Nanobody swaps against a Bacillus cereus group DUF4253 protein

A phenylalanine on a helix, with isoleucines to one side and mostly basic residues to the other, was the most distinctive residue of the site on this target, a DUF4253 domain-containing protein from the Bacillus cereus group. All structures and binding outcomes here came from computation, not measurement.

Target sequence: MTQGNDQFDILTIQQTNGVNYEVSNIDVIFKLRKWNDRYPFIIIGADHDWVDAIFSALPTDEEMQSFAQEMYEFCPDIVEQGTESIEELVEEIKKTKKLFLWWD

Starting nanobody (VHH): QVKLQESGGGLVQPGGSLRLSCASSVPFAHIQDFGWYRQAPGKQRELVAGIFRNGHTIYADSVKGRFTISRDDAKNTVFLQMNSLTTEDTAVYYCNADSKRNYLYFDYWGQGTQVTVSS

This is the structural model for those sequences.
Amino acid sequence: MTQGNDQFDILTIQQTNGVNYEVSNIDVIFKLRKWNDRYPFIIIGADHDWVDAIFSALPTDEEMQSFAQEMYEFCPDIVEQGTESIEELVEEIKKTKKLFLWWD
Amino acid sequence: QVKLQESGGGLVQPGGSLRLSCASSVPFAHIQDFGWYRQAPGKQRELVAGIFRNGHTIYADSVKGRFTISRDDAKNTVFLQMNSLTTEDTAVYYCNADSKRNYLYFDYWGQGTQVTVSS
């Protein structure tokens, strides 16, 4: 992992993407910058098919279900092959305070 | 209901320029971020350029140095200046915006404007 002047630089360097889901590198960067504007987080790692971040401010209880749905639509594997439900994704986010995406 | 209206498409020769506009029926204070996407026949729609609320811009590698996204908040309009066009730029171009209403975010899409680059 390399550190740049912008926390999103790692996504460019690693070319993080979800190619099997037609999610390009620029799609990942655009989406994460939008989400960071809403719910600040710090990216702690990324590779070609995953990104891991720690929320500085979680979505509120009122926003959390909708946000988890956005995460699922953008990155189906975190539910389909991970938590197996949106409700469990919400609970994992609350417990860990992490934003994690992975396209298998 | 929010409408995004693209304009400025058309037929242009290779090497030419076009400027696309996307006007919003809702003041930009309610719209957070914009993206320009394009879709060529038989291809997936792809992000071409984005402009974030904090002013940062992002471009697909295929258009860097040739395309410039900008916004004019006073006119509720976002622009895509396209220079040095090639036939590979032929596509329908769509404007996309996010709007926050209450505590939820909603995507809005324009109807698209055709850009054809042909000699």

Numbering ran sequentially along each chain, not by an antibody scheme. At the start, binder L47, F52 and I58 gathered around that phenylalanine, target F30. Binder Q44 rested against target E22, and in CDR3, D98 formed a salt bridge with target R38 while Y103 reached an acidic helical stretch.

1. The swap F52L replaced a CDR2 ring that lay against target F30, R33 and K34. Predicted binding was improved, and the swap was kept. Leucine touched the same residues, so a smaller, more flexible hydrophobic group probably fitted better between the target's ring and the aliphatic stems of its basic side chains.

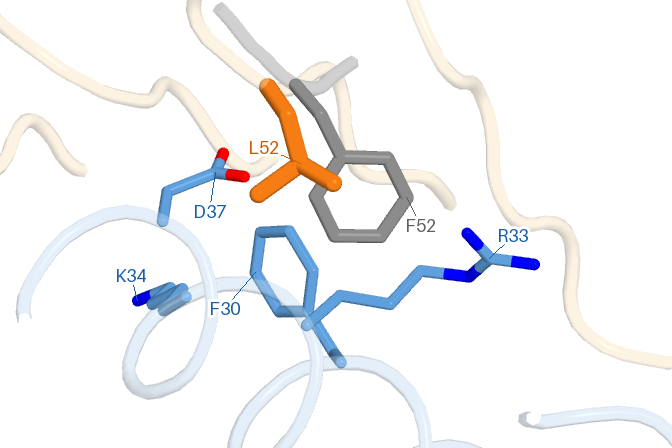
F52L, with the old side chain in gray, the new one in orange, and target F30, R33, K34 and D37 in blue. In every panel, a dashed line is a polar contact in that particular model; the text counts only contacts that most of the models share.

2. This mutant combined D33F and G35Q in CDR1 with Y59T in CDR2. Binder D33 had rested on target K34, near the like charge of D37, while G35 and Y59 only grazed target F30 and I26, respectively. The calculation strongly disfavored the set, and it was dropped. No reliable pose emerged. Added bulk near target F30 may have crowded the interface, but no single swap could be blamed.

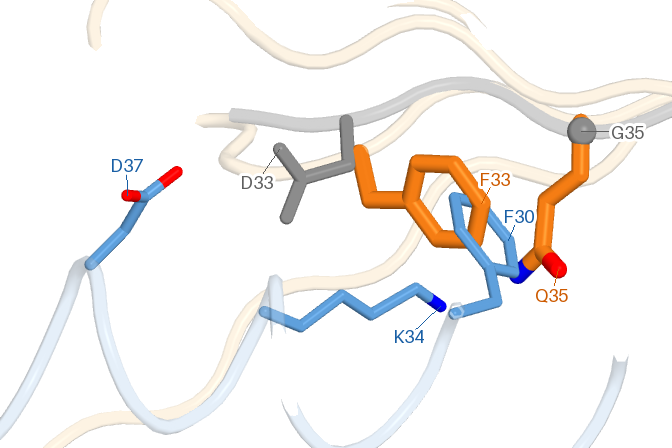
D33F and G35Q laid onto the earlier design's pose, with target F30, K34 and D37.

3. I58V in CDR2 was paired with K100V in CDR3. Binder I58 had contacted target I26, I29, F30 and R33, and K100 had just brushed target E63. The modelled interface improved, and both swaps were carried forward. V58 held on to target I26 and F30, and V100 settled against target R38. Binder Y103 gained hydrogen bonds to target E62 and, through the backbone, S66, while Y105 moved from target R38 to E70. Removing a positive charge near R38 may have let CDR3 seat better, though neither swap was tested alone.

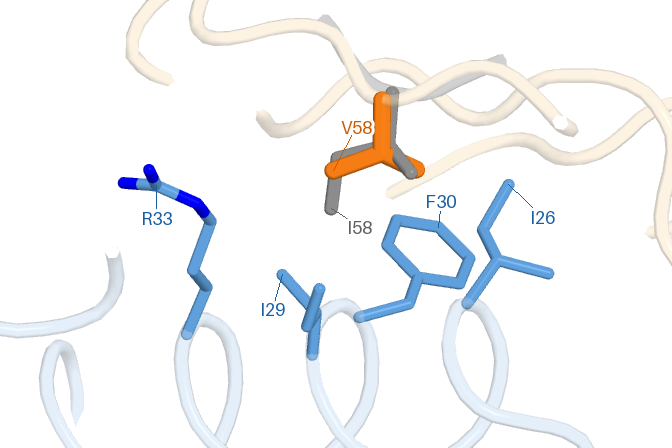
I58V beside target I26, I29, F30 and R33.

4. D33T and Y105F altered the binder residues lying on target K34 and E70, respectively. Predicted binding was sharply reduced, and the best design so far stood. T33 touched target F30 as well as K34, and binder Q32 gained a hydrogen bond to the K34 backbone, but F105 nearly lost contact with E70. The added CDR1 contacts evidently did not offset the pair's cost.

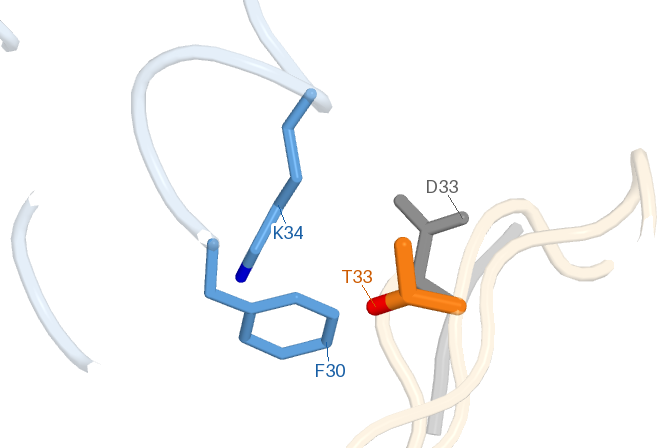
D33T from the double swap, with target F30 and K34.

5. D33T was then made alone, again replacing the aspartate on target K34. It was predicted to be harmful and was discarded. Threonine again reached target F30 and K34, while the backbone hydrogen bond between binder Y103 and target S66 disappeared. Its branched side chain may have nudged the binder out of position. The loss was smaller than in mutant 4, suggesting that Y105F had added to the damage there.

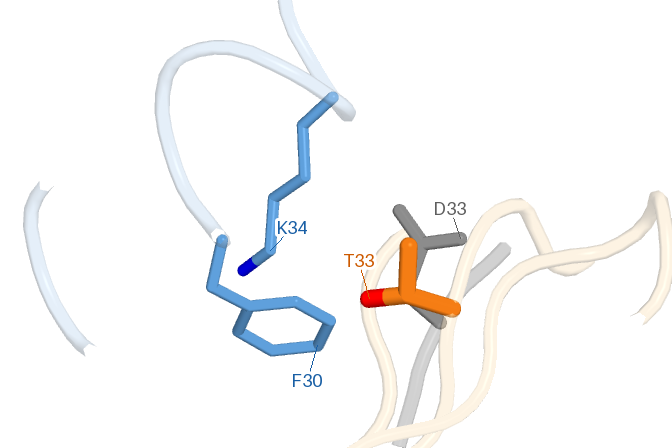
D33T alone, with target F30 and K34.

6. D33N exchanged the same aspartate, still against target K34, for its neutral amide. The calculation favored this mutant, which became the best design so far. N33 stayed on K34, and binder R53 gained a salt bridge with target D37. Removing a negative charge near D37 plausibly helped that pair form. Since threonine had also removed the charge, keeping aspartate's shape probably mattered too.

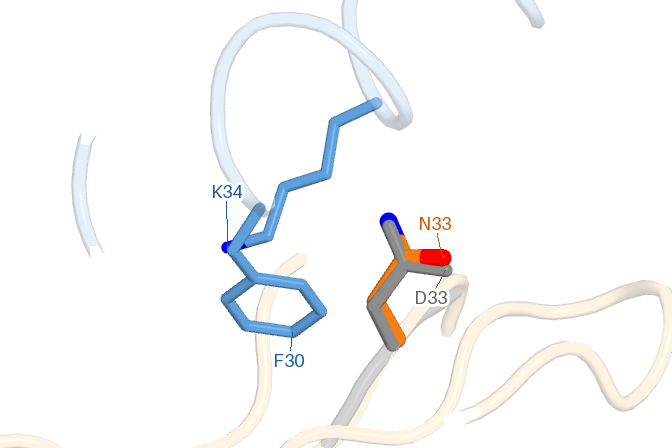
D33N next to target F30 and K34.

7. Y103G and Y105L replaced two CDR3 tyrosines. Y103 had lain along target E62 and E63, with a backbone hydrogen bond to S66, and Y105 had leaned on target E70. Predicted binding was essentially unchanged, and the pair was not adopted. G103 preserved the backbone bond and L105 still met E70, so neither ring seemed essential.

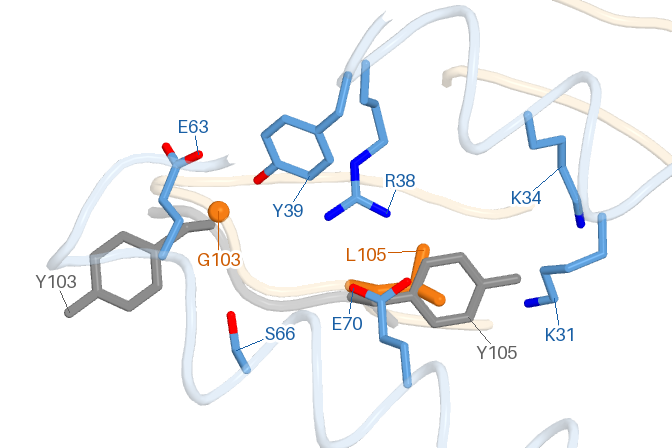
Y103G and Y105L among target K31, K34, R38, Y39, E63, S66 and E70.

8. The swaps here were H30N and V58L. Binder H30, in CDR1, had no lasting contact with the target, whereas V58 sat on target I26 and F30. Together they were predicted to be harmless but brought no gain, and were left behind. N30 likewise found no steady partner, L58 extended to target I29, and binder L47 picked up target D27. The patch apparently accepted leucine without rewarding the extra contact.

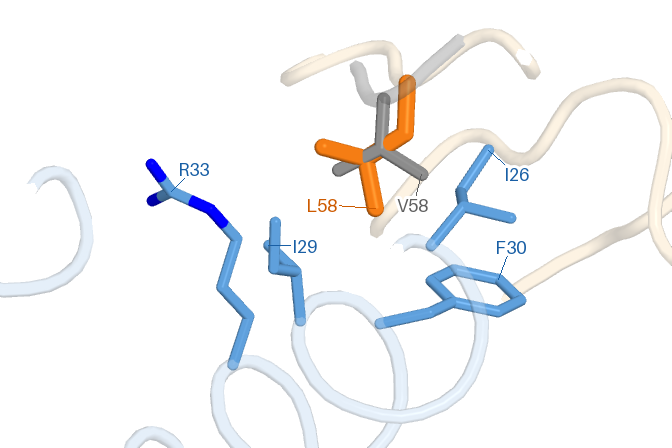
V58L with target I26, I29, F30 and R33.

9. V58Y changed the valine on target I26 and F30, and Y105K changed the tyrosine on target E70. This mutant was predicted to be very harmful and was rejected. It could not be placed on the target with confidence. Although lysine might have complemented E70, a tyrosine at 58 may have been too large for a space that had accepted aliphatic residues. The two effects were not separated.

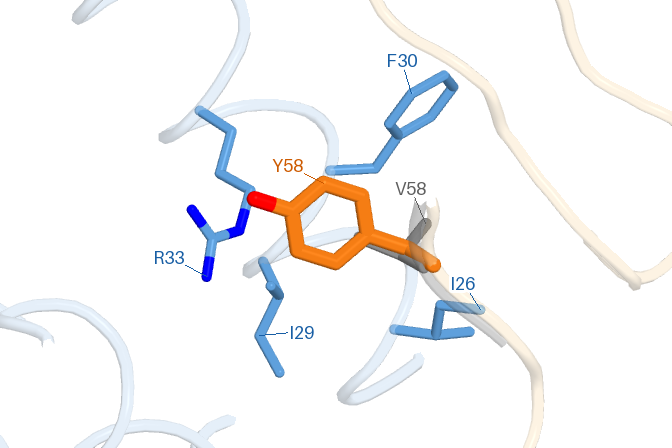
V58Y superimposed on the earlier design's pose, with target I26, I29, F30 and R33.

10. Y103G by itself removed the side chain lying on target E62 and E63, at the position with the backbone bond to target S66. The calculation was indifferent, and Y103 stayed. The backbone bond survived, and binder L47 gained contact with target D27. As in mutant 7, the main chain here may have mattered more than the ring.

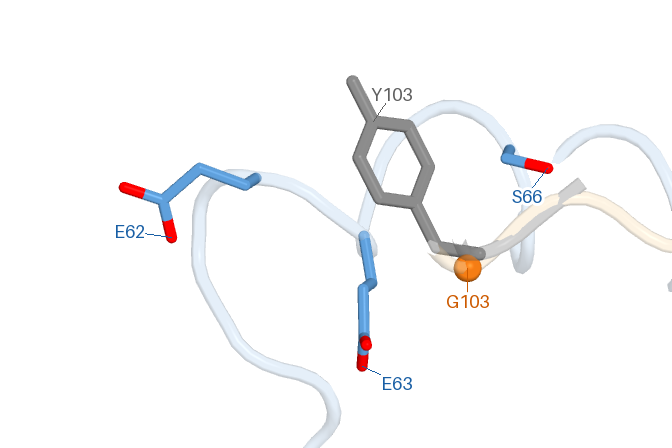
Y103G near target E62, E63 and S66.

11. F34I replaced a CDR1 residue that had only skimmed target F30. The modelled interface deteriorated badly, so F34 was retained. I34 made the same marginal contact, but the salt bridge from binder R53 to target D37 was lost. This position usually points into a nanobody's core, so the phenylalanine probably supported the neighboring loops from within.

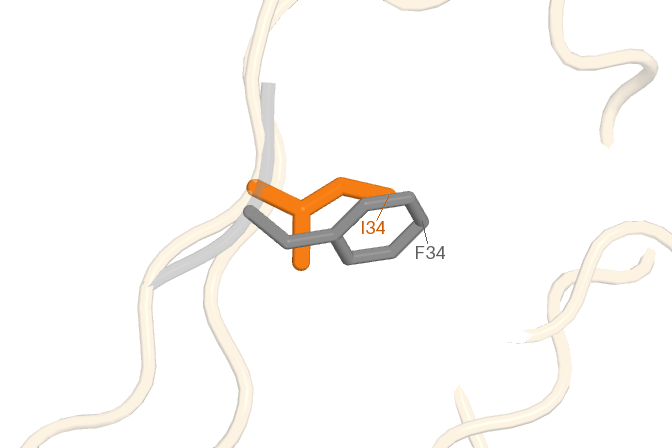
F34I, with no target residue near enough to be drawn.

12. H56D in CDR2 came with D98Y in CDR3. H56 had pressed against target R33 and hydrogen-bonded to it, and D98 by now formed its salt bridge with target K34. Predicted binding was greatly reduced, and neither swap was kept. There was no dependable pose to inspect. Tyrosine could not have sustained the salt bridge, a plausible cause, but an aspartate at 56 might also have been costly to bury, even beside an arginine.

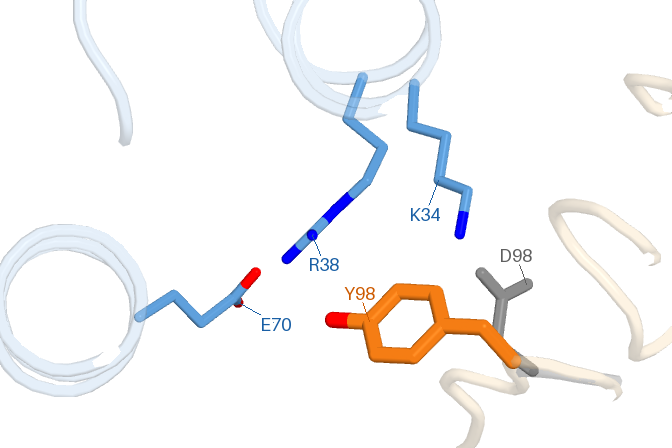
D98Y placed on the earlier design's pose, with target K34, R38 and E70.

13. L52D and Y103K each introduced a charge. L52 had nestled among target F30, R33 and K34, and Y103 had contacted target E62, E63 and S66. The pair was heavily disfavored by the calculation and set aside. No convincing pose was found, although each new charge had opposite charges nearby in the earlier model. Because position 103 had tolerated glycine, losing the hydrophobic cover on F30 seemed the likelier cause, though the lysine could not be cleared.

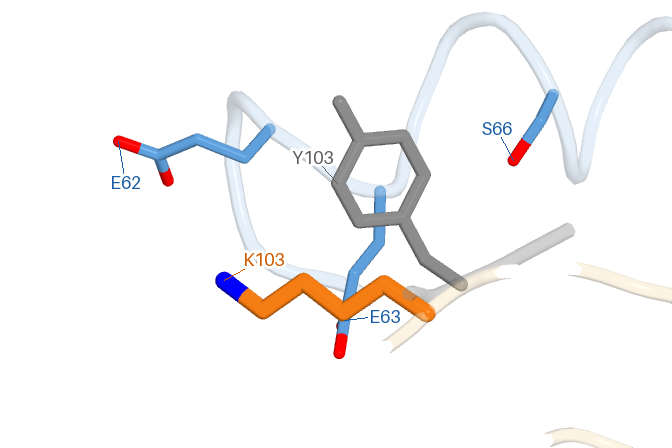
Y103K overlaid on the earlier design's pose, with target E62, E63 and S66.

14. Y59S shortened a CDR2 residue in glancing contact with target I26. The modelled interface was about as good as before, and the best design so far kept its tyrosine. Serine touched I26 just as lightly, suggesting that the ring contributed little.

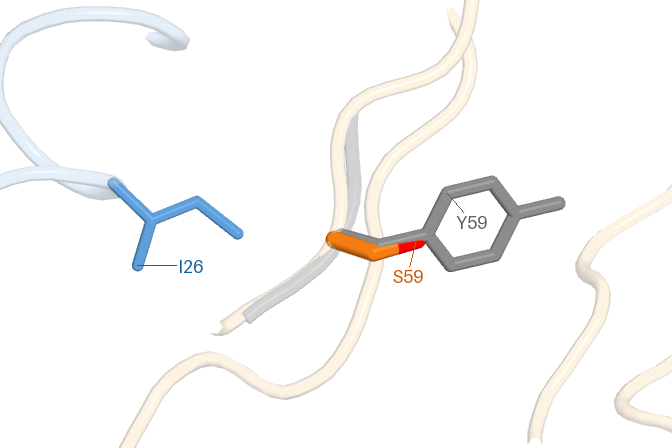
Y59S beside target I26.

15. This mutant carried I31L, H56V and Y105L. Binder I31, in CDR1, had no stable target contact, H56 lay hydrogen-bonded against target R33, and Y105 rested on target E70. The combination was predicted to be helpful, and all three swaps were kept. L31 still lacked a steady partner, V56 lay on R33 without the hydrogen bond, L105 stayed on E70, and binder A60 in the framework gained contact with target I26. Valine may have suited the arginine's aliphatic stem, but the credit could not be assigned to any one swap.

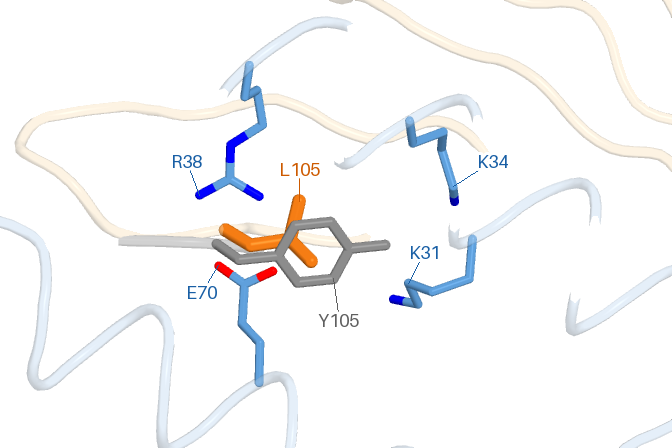
Y105L with target K31, K34, R38 and E70.

16. V58W put tryptophan in place of the valine on target I26 and F30. Predicted binding was severely reduced, and valine remained. The binder took a different pose, in which W58 left I26 and lay against target F30, R33 and K34. The indole was probably too big for the original space, consistent with the tyrosine in mutant 9.

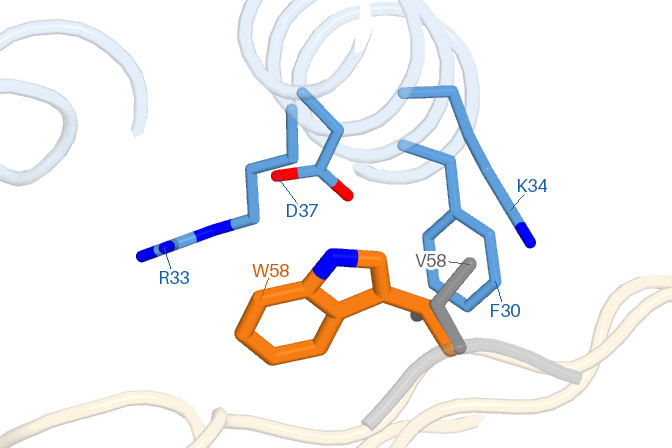
V58W with the old binder laid onto the new pose, showing target F30, R33, K34 and D37.

The best design overall was mutant 15, carrying I31L, D33N, F52L, H56V, I58V, K100V and Y105L. Its predicted binding was greatly improved over the start, and its interface was modelled with confidence.

Final sequence: QVKLQESGGGLVQPGGSLRLSCASSVPFAHLQNFGWYRQAPGKQRELVAGILRNGVTVYADSVKGRFTISRDDAKNTVFLQMNSLTTEDTAVYYCNADSVRNYLLFDYWGQGTQVTVSS

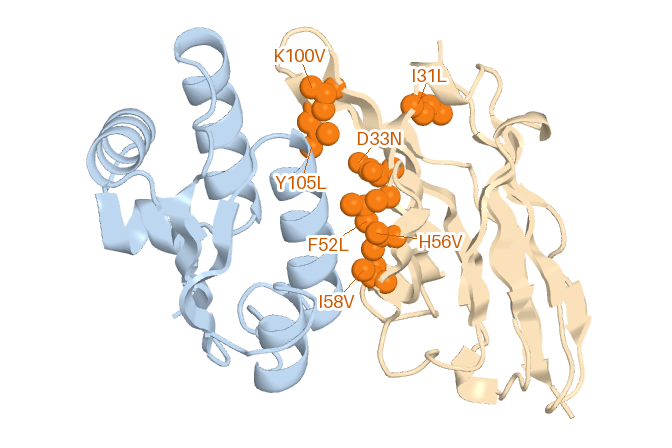
The whole final complex, with the target in pale blue, the binder in pale orange and the side chains that differ from the start as orange spheres.

For this target, the predictions favored modest aliphatic side chains around target I26, F30 and R33, supplied by binder L47, L52, V56, V58 and A60. Beside that patch, they favored a neutral N33 on target K34, with salt bridges from binder R53 to target D37 and from binder D98 to K34. In CDR3, the favored design had valine rather than lysine at 100, against target R38. The acidic stretch was less demanding, accepting tyrosine or glycine at binder 103 and tyrosine or leucine at 105. The predictions argued directly against tryptophan at binder 58, threonine at 33 and isoleucine in place of F34. On the weaker evidence of combined swaps, they also disfavored bulk at 33 and 35, a charge at 52, tyrosine at 58, phenylalanine at 105 and loss of the acid at 98.